# Shaping a minibinder for HFN_0859

Our target is the UPF0763 protein HFN_0859, from Helicobacter fennelliae.

Here is the target sequence: MATTKSIKMSHFMQTNNIINASKISDSQMLLHLEKGSFDPHEMWFMKDDDENEYAVMPQNVLKKIISIIRNAHEEKVYLELSRDISQNTPIDFDDVMVVALERLESRRLPDGSLPQINTKAMVKELKKEYPNLFIDLNQYYFLQGLK

And here is the starting binder, our first baseline: MIIIEDDDEDAKELVSDVEFLVEYLREELGDEDEEGAEFEISLKVGGSWHVIIRSSRPEVLEKIIEIVRELFES

Predicted structure:
């Protein structure tokens, strides 16, 4: 794990766009590109005289990064919701999932992303609102004992 | 930190995008109150805004590189 990360970092830093920044004055910096020419549409890594490291990216790359993060968040919420529903003894998983996904969509933000979702709390709310979609083990045992 | 002087829609969207990324990295890496992670700044180069991300924690840049690699390496 660590060896693999080191190799990837070293390769990325050596073969990708690197900028060395040096102060010329209080108001001026010299930017020296180690390889290639500057392309404003690519991501660059910058290092200054104090050994600080920076990532420099154009806005279009930032938007792609945000899209990846949002998609990963949605997949995580879906998997956690599926797991939490399965753990609460649904009578029909697909029926509960339909209702849960409608609830999830109602919480979607105006920009189309999902907020942080407590899926365990959401399933608890669904059980209270739609008790007929889940098996009630306490009532089941109570009915078995009415003899 | 971002300095915006006028009604540039790209600059406003840039601020929103940076704030989203900063919050994500803070939650993912557990750096909610740390002073060492700092996310600055826009730079306008050739009519295009650029974001500069600085961090004293190498795992922040490593996380960004991992995400970027998925975009450009398949």
């Amino acid at each position: 794990m660590a060896t693999t990360k080191s190799i990837k970092m070293s390769h990325f830093m050596q073969t990708n766009n690197i900028i060395n920044a040096s102060k010329i004055s209080d108001s001026q910096m010299l930017l020296h590109l180690e390889k290639g020419s500057f392309d404003p549409h690519e991501m660059w890594f910058m290092k200054d005289d104090d050994e600080n490291e920076y990532a420099v990216m154009p806005q279009n790359v930032l938007k792609k990064i945000i899209s990846i993060i949002r998609n990963a968040h949605e997949e995580k919420v879906y998997l956690e919701l599926s797991r939490d529903i399965s753990q609460n003894t649904p009578i029909d998983f697909d029926d509960v999932m339909v209702v849960a996904l409608e609830r999830l969509e109602s919480r979607r933000l105006p920009d189309g992303s999902l907020p942080q979702i407590n899926t365990k709390a959401m399933v608890k709310e669904l059980k209270k609102e739609y008790p007929n979609l889940f098996i009630d083990l306490n009532q089941y045992y109570f009915l078995q004992g009415l003899k | 930190m971002i300095i915006i002087e006028d009604d540039d829609e790209d600059a406003k969207e840039l601020v929103s995008d940076v704030e989203f990324l900063v919050e994500y990295l803070r939650e993912e890496l557990g750096d909610e109150d740390e002073e060492g992670a700092e996310f600055e700044i826009s730079l306008k180069v050739g009519g295009s805004w650029h974001v500069i991300i600085r961090s004293s924690r190498p795992e922040v840049l490593e996380k960004i590189i991992e995400i970027v690699r998925e975009l450009f390496e398949s």

Every structure and binding outcome you will meet is a computed prediction; nothing has been measured.

## 1. Leu21Met, Glu62Gln, Glu70Asp

We try Leu21Met, Glu62Gln and Glu70Asp, and predicted binding drops steeply. In the baseline's helices, Leu21 rests against target Leu62, Glu62 meets target Met9, and Glu70 grazes target Ile68. The variant cannot be placed reliably, so contacts don't explain why such mild substitutions cost so much.

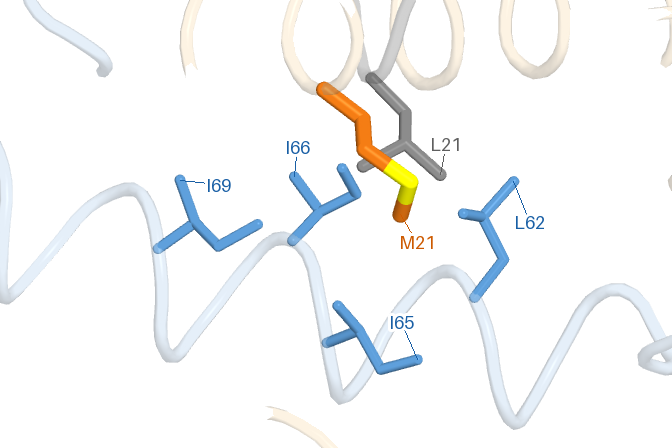
Leu21Met near target Leu62, Ile65, Ile66 and Ile69, with the old side chain gray, the new one orange and target residues blue. Each close-up shows one of several predicted models, with close polar atoms joined by dashes; the text counts only contacts that most of the models share.

## 2. Val45Pro, Glu66Ser, Ile67Asp

Once Val45Pro, Glu66Ser and Ile67Asp are introduced, the modelled interaction weakens sharply, leaving no dependable pose. Our Val45 normally contacts target Phe38, while Glu66 only brushes target Lys5. Proline may disrupt the strand, and aspartate probably suits target Ile65 and Ile69 less than our Ile67 does.

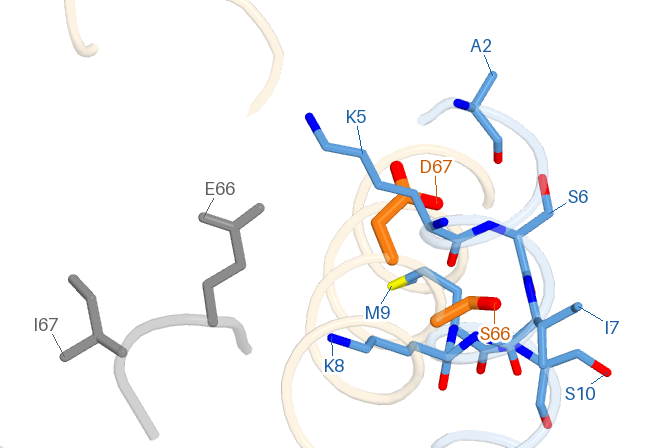
Ile67Asp and Glu66Ser, overlaid on the baseline pose, near target Lys5, Lys8 and Met9.

## 3. Leu14Thr, Trp49Leu, Glu66Tyr

The Leu14Thr, Trp49Leu, Glu66Tyr variant is predicted to bind about as well. Thr14 adds a hydrogen bond to target Gln59, and Leu49 keeps the backbone bond to that residue. Tyr66 finds no steady partner, and our Glu62 loses target Met9. Gains and losses may cancel; the baseline stays.

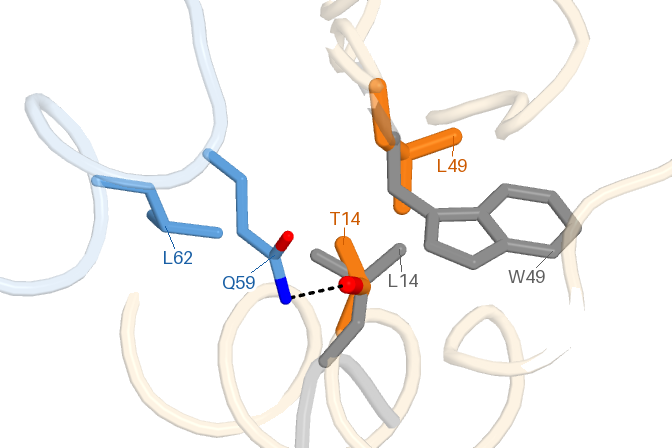
Trp49Leu and Leu14Thr beside target Gln59 and Leu62.

## 4. Asp10Val, Leu21Lys, Arg69Ala

We try Asp10Val, Leu21Lys and Arg69Ala, and binding plunges in the model, with no trustworthy pose. Our Asp10 only skims target Gln59, and removing Arg69 should ease repulsion from target Lys8. I suspect Lys21, a charge where leucine meets target Leu62, but we cannot isolate it.

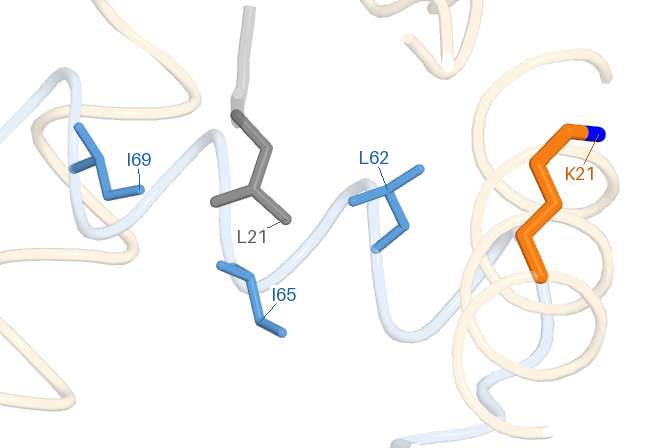
Leu21Lys, overlaid on the baseline pose, near target Leu62, Ile65 and Ile69.

## 5. Phe20Gly, Ile53Val, Arg69Met

With Phe20Gly, Ile53Val and Arg69Met in place, the computed interaction weakens greatly, and placement becomes uncertain. Glycine removes the ring lying against target Ile66, Ile69 and Arg70, and may loosen our first helix. Meanwhile, we trim the strand residue paired with target Ala55 and remove the charge near target Lys8.

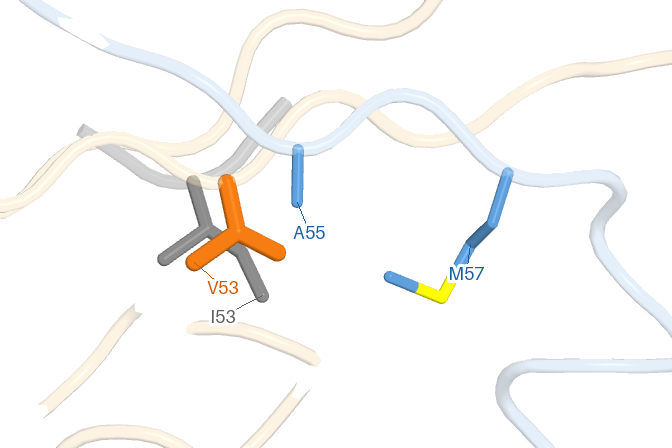
Ile53Val beside target Ala55 and Met57.

## 6. Phe20Glu

The Phe20Glu variant is predicted to bind better, and becomes our baseline. Glutamate gives up target Ile69 but still touches Ile66 and Arg70, now forming a salt bridge with that arginine. This pairing plausibly outweighs the like charge of nearby target Asp111 and the lost contacts with target Met9 and Phe12.

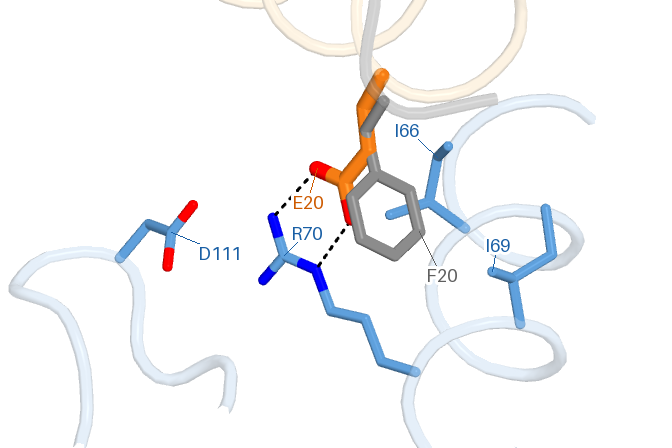
Phe20Glu among target Ile66, Ile69, Arg70 and Asp111.

## 7. Tyr24Leu, Arg54Tyr, Phe72Met

We try Tyr24Leu, Arg54Tyr and Phe72Met, and predicted binding falls a long way. The original side chains touch target Ile69, Tyr54 and Phe12, respectively. Removing two aromatic rings could thin the packing, but without a credible pose, that is a guess.

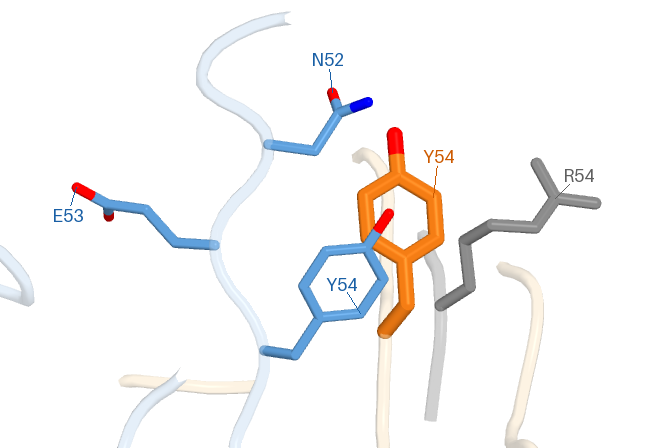
Arg54Tyr near target Asn52, Glu53 and Tyr54.

## 8. Arg54Lys

Once Arg54Lys is introduced, the modelled interaction persists essentially unaltered. Lysine still lies against the target's Tyr54 and also reaches its Asn52. Either long, positive side chain seems to serve on this strand, and we keep arginine.

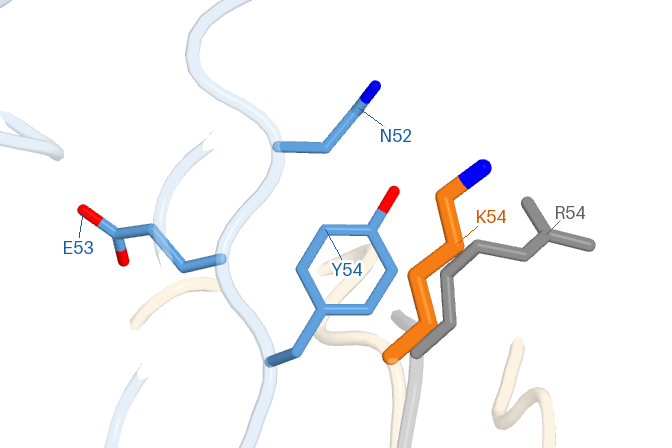
Arg54Lys near target Asn52, Glu53 and Tyr54.

## 9. Val51Tyr, Leu71Phe

The Val51Tyr, Leu71Phe variant is predicted to bind far worse, with no convincing pose. Our Val51 pairs its backbone with target Met57, and Leu71 sits against the target's helix. Either new ring might overcrowd its site.

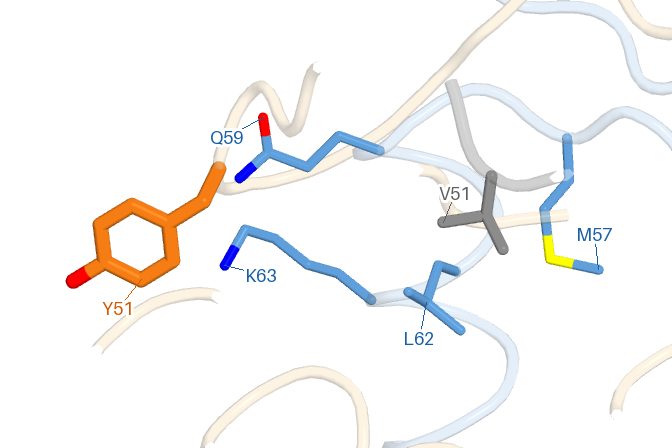
Val51Tyr, overlaid on the baseline pose, near target Met57, Gln59, Leu62 and Lys63.

## 10. Leu21Arg, Ile53Leu, Leu61Met

We try Leu21Arg, Ile53Leu and Leu61Met, and computed binding collapses. Again we put charge beside target Leu62, while reshaping the residues next to target Ala55 and Glu53. Arginine looks the harshest change, though we have no reliable structure to check.

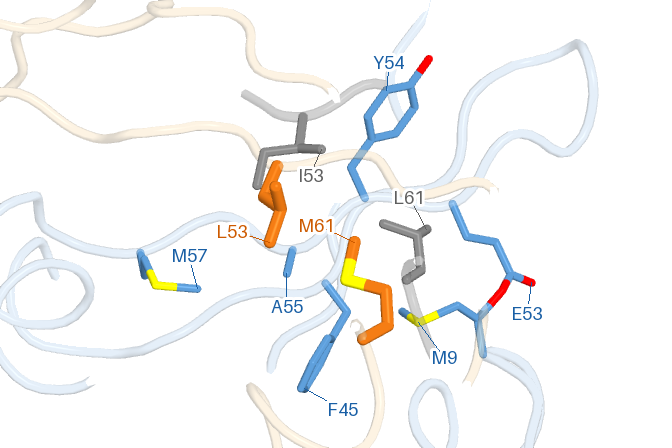
Leu61Met and Ile53Leu near target Phe45, Glu53, Tyr54, Ala55 and Met57.

## 11. Glu27Arg, Val51Ile, Val68Leu

Once Glu27Arg, Val51Ile and Val68Leu are introduced, the predicted interaction strengthens. Arg27 reaches target Gln116, where glutamate had no steady partner. Ile51 keeps the backbone bond to target Met57 and now touches target Leu62. Leu68 retains target Ile65 but loses Phe12. Slightly larger hydrophobic side chains may fit better, though credit belongs to the set. We carry all three forward.

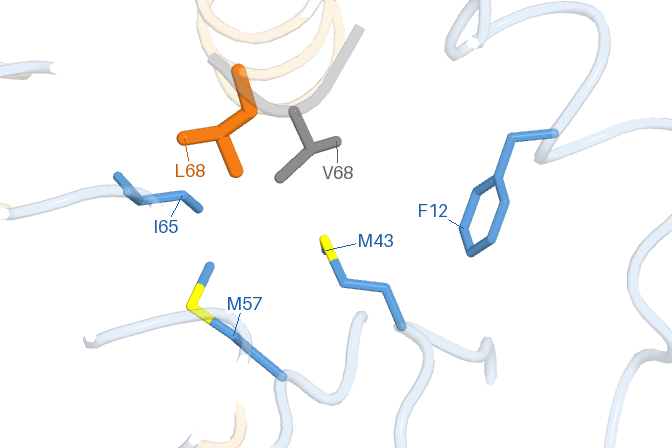
Val68Leu among target Phe12, Met43, Met57 and Ile65.

## 12. Leu68Glu, Arg69Val, Glu73Asp

The Leu68Glu, Arg69Val, Glu73Asp variant is predicted to bind worse. The pose shifts: our residue 68 trades target Ile65 for Met43, and our Leu21 loses target Met57. Neither Val69 nor Asp73 holds a steady contact. A carboxylate on this hydrophobic surface is the likeliest cause, and we keep the baseline.

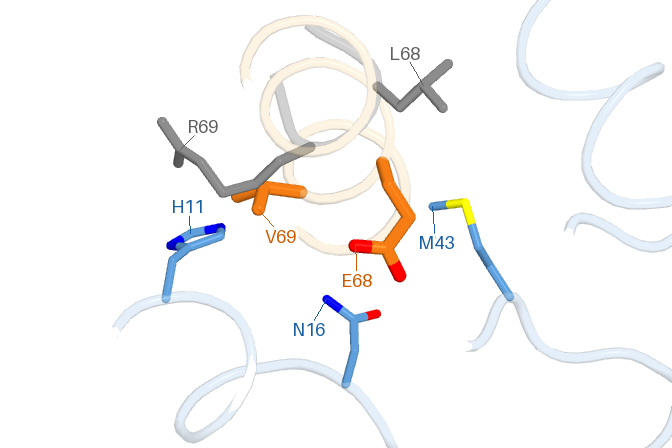
Leu68Glu and Arg69Val near target His11, Asn16 and Met43, with the old binder overlaid on the new pose.

## 13. Asp17Arg, Leu21Ser

We try Asp17Arg and Leu21Ser, and modelled binding drops dramatically, leaving the pose unresolved. Small, polar serine probably cannot cover target Met57 and Leu62 as leucine does. Arginine, meanwhile, adds bulk and reverses the charge beside target Leu62 and Ile66.

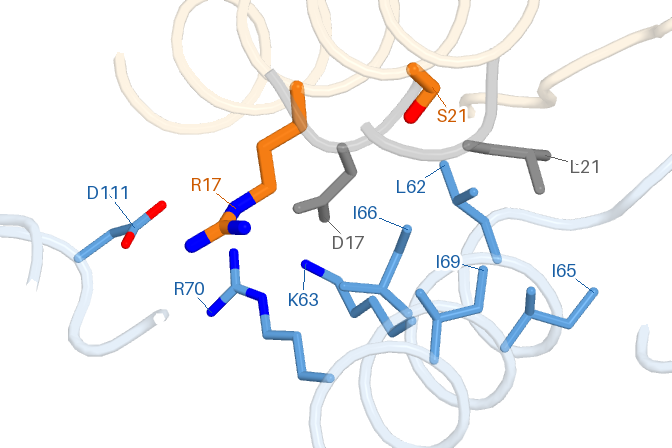
Leu21Ser and Asp17Arg, overlaid on the baseline pose, near target Leu62, Lys63, Ile66 and Arg70.

## 14. Glu5Tyr, Leu61Tyr

With Glu5Tyr and Leu61Tyr introduced, the computed interaction strengthens, giving us a new baseline. Our residue 5 has no steady target contact before or after. Tyr61 keeps target Glu53 and Tyr54, and adds both packing and a hydrogen bond to the backbone of target Ala55. Our Leu68 also gains target Met57. Tyr61 is the likelier contributor, though it is never tested alone.

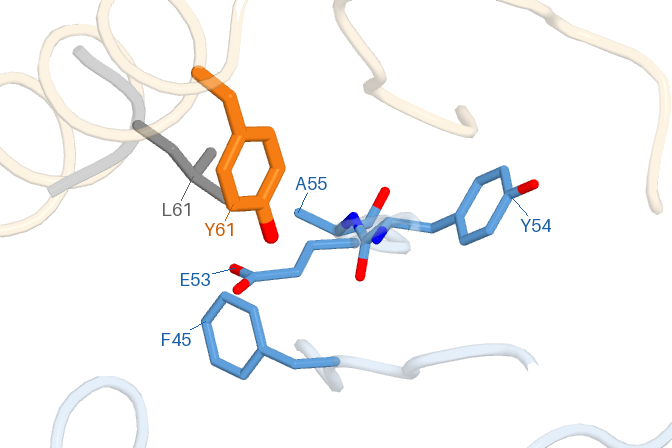
Leu61Tyr beside target Phe45, Glu53, Tyr54 and Ala55.

## 15. Trp49Phe, Ile52Phe

The Trp49Phe, Ile52Phe variant is predicted to bind worse. Phe49 preserves the backbone bonds to target Gln59, and Phe52 adds target Met46 and Val56 to the Tyr54 contact. Our His50 loses target Met57, but the contacts alone don't explain the decline.

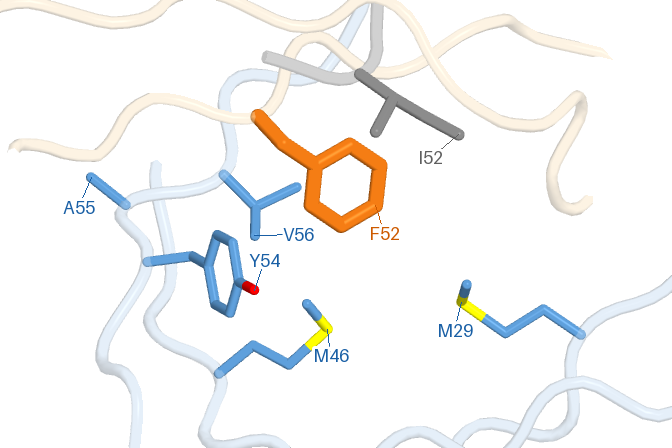
Ile52Phe near target Met29, Met46, Tyr54 and Val56.

## 16. Ile52Phe

We try Ile52Phe alone, and binding holds steady in the model. The ring again reaches target Met46 and Val56, perhaps offset by lost packing against target Met57 and Ala55. This points to Trp49Phe as the previous variant's liability, at least alongside Phe52. We adopt neither.

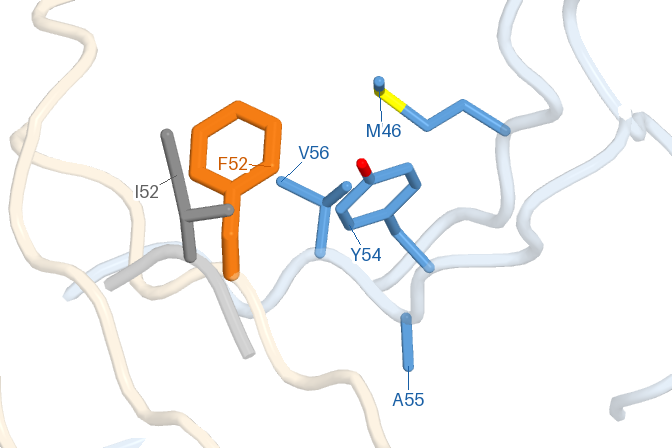
Ile52Phe beside target Met46, Tyr54, Ala55 and Val56.

## 17. His50Trp, Ile52Leu, Phe72Leu

Once His50Trp, Ile52Leu and Phe72Leu are introduced, the predicted interaction strengthens. Our residue 50 loses target Met57 and a hydrogen bond to the target's Pro40 backbone, but keeps Val56 and Pro58 and gains Ile19, Leu31 and Phe38. That hydrophobic pocket plausibly suits the larger ring. Leu52 exchanges target Tyr54 for Met46 and Val56, while Leu72 retains target Val61, Lys64 and Ile65, losing Ile68. We keep all three, without knowing each one's share.

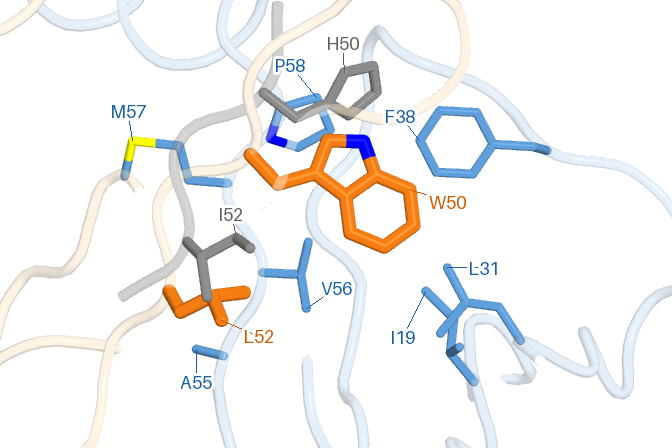
His50Trp and Ile52Leu among target Ile19, Leu31, Phe38, Val56 and Pro58.

## What this target wants

That last variant is our best overall, with a confidently modelled interface and far better predicted binding than the start. It carries Glu5Tyr, Phe20Glu, Glu27Arg, His50Trp, Val51Ile, Ile52Leu, Leu61Tyr, Val68Leu and Phe72Leu.

Here is its sequence: MIIIYDDDEDAKELVSDVEELVEYLRRELGDEDEEGAEFEISLKVGGSWWILIRSSRPEVYEKIIEILRELLES

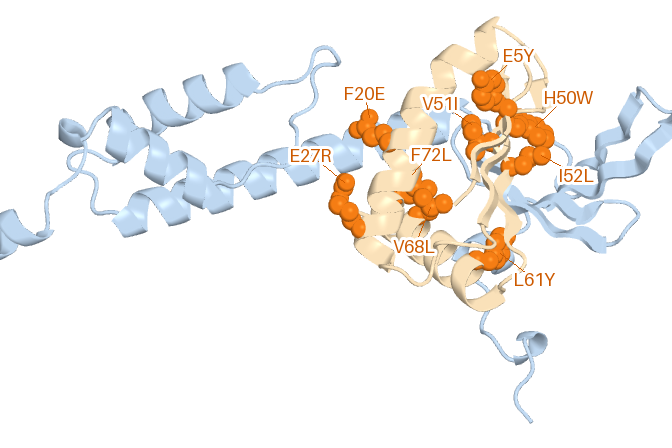
The whole final complex, with the target pale blue, the binder pale orange and the changed side chains as orange spheres.

So what do the predictions favor? At the center, they favor a binder strand whose residues 49, 51 and 53 pair with the backbone of target Gln59, Met57 and Ala55. Along it, they favor tryptophan at 49, another at 50 to fill the hydrophobic pocket, and medium aliphatic side chains at 51 through 53.

On the binder's helices, they favor leucine at 21 and 68 against target Met57, and at 71 and 72 against the target's helix. Tyr24 covers target Ile69, Tyr61 sits by target Ala55, and Glu20 pairs with target Arg70.

They argue against replacing Leu21, putting acids at 67 or 68, adding rings at 51 and 71, and placing glycine at 20 or proline at 45. Each warning comes from combined substitutions, so hold it loosely. Overall, the models favor intact strand pairing, snug hydrophobic packing, and charge where the target offers a partner.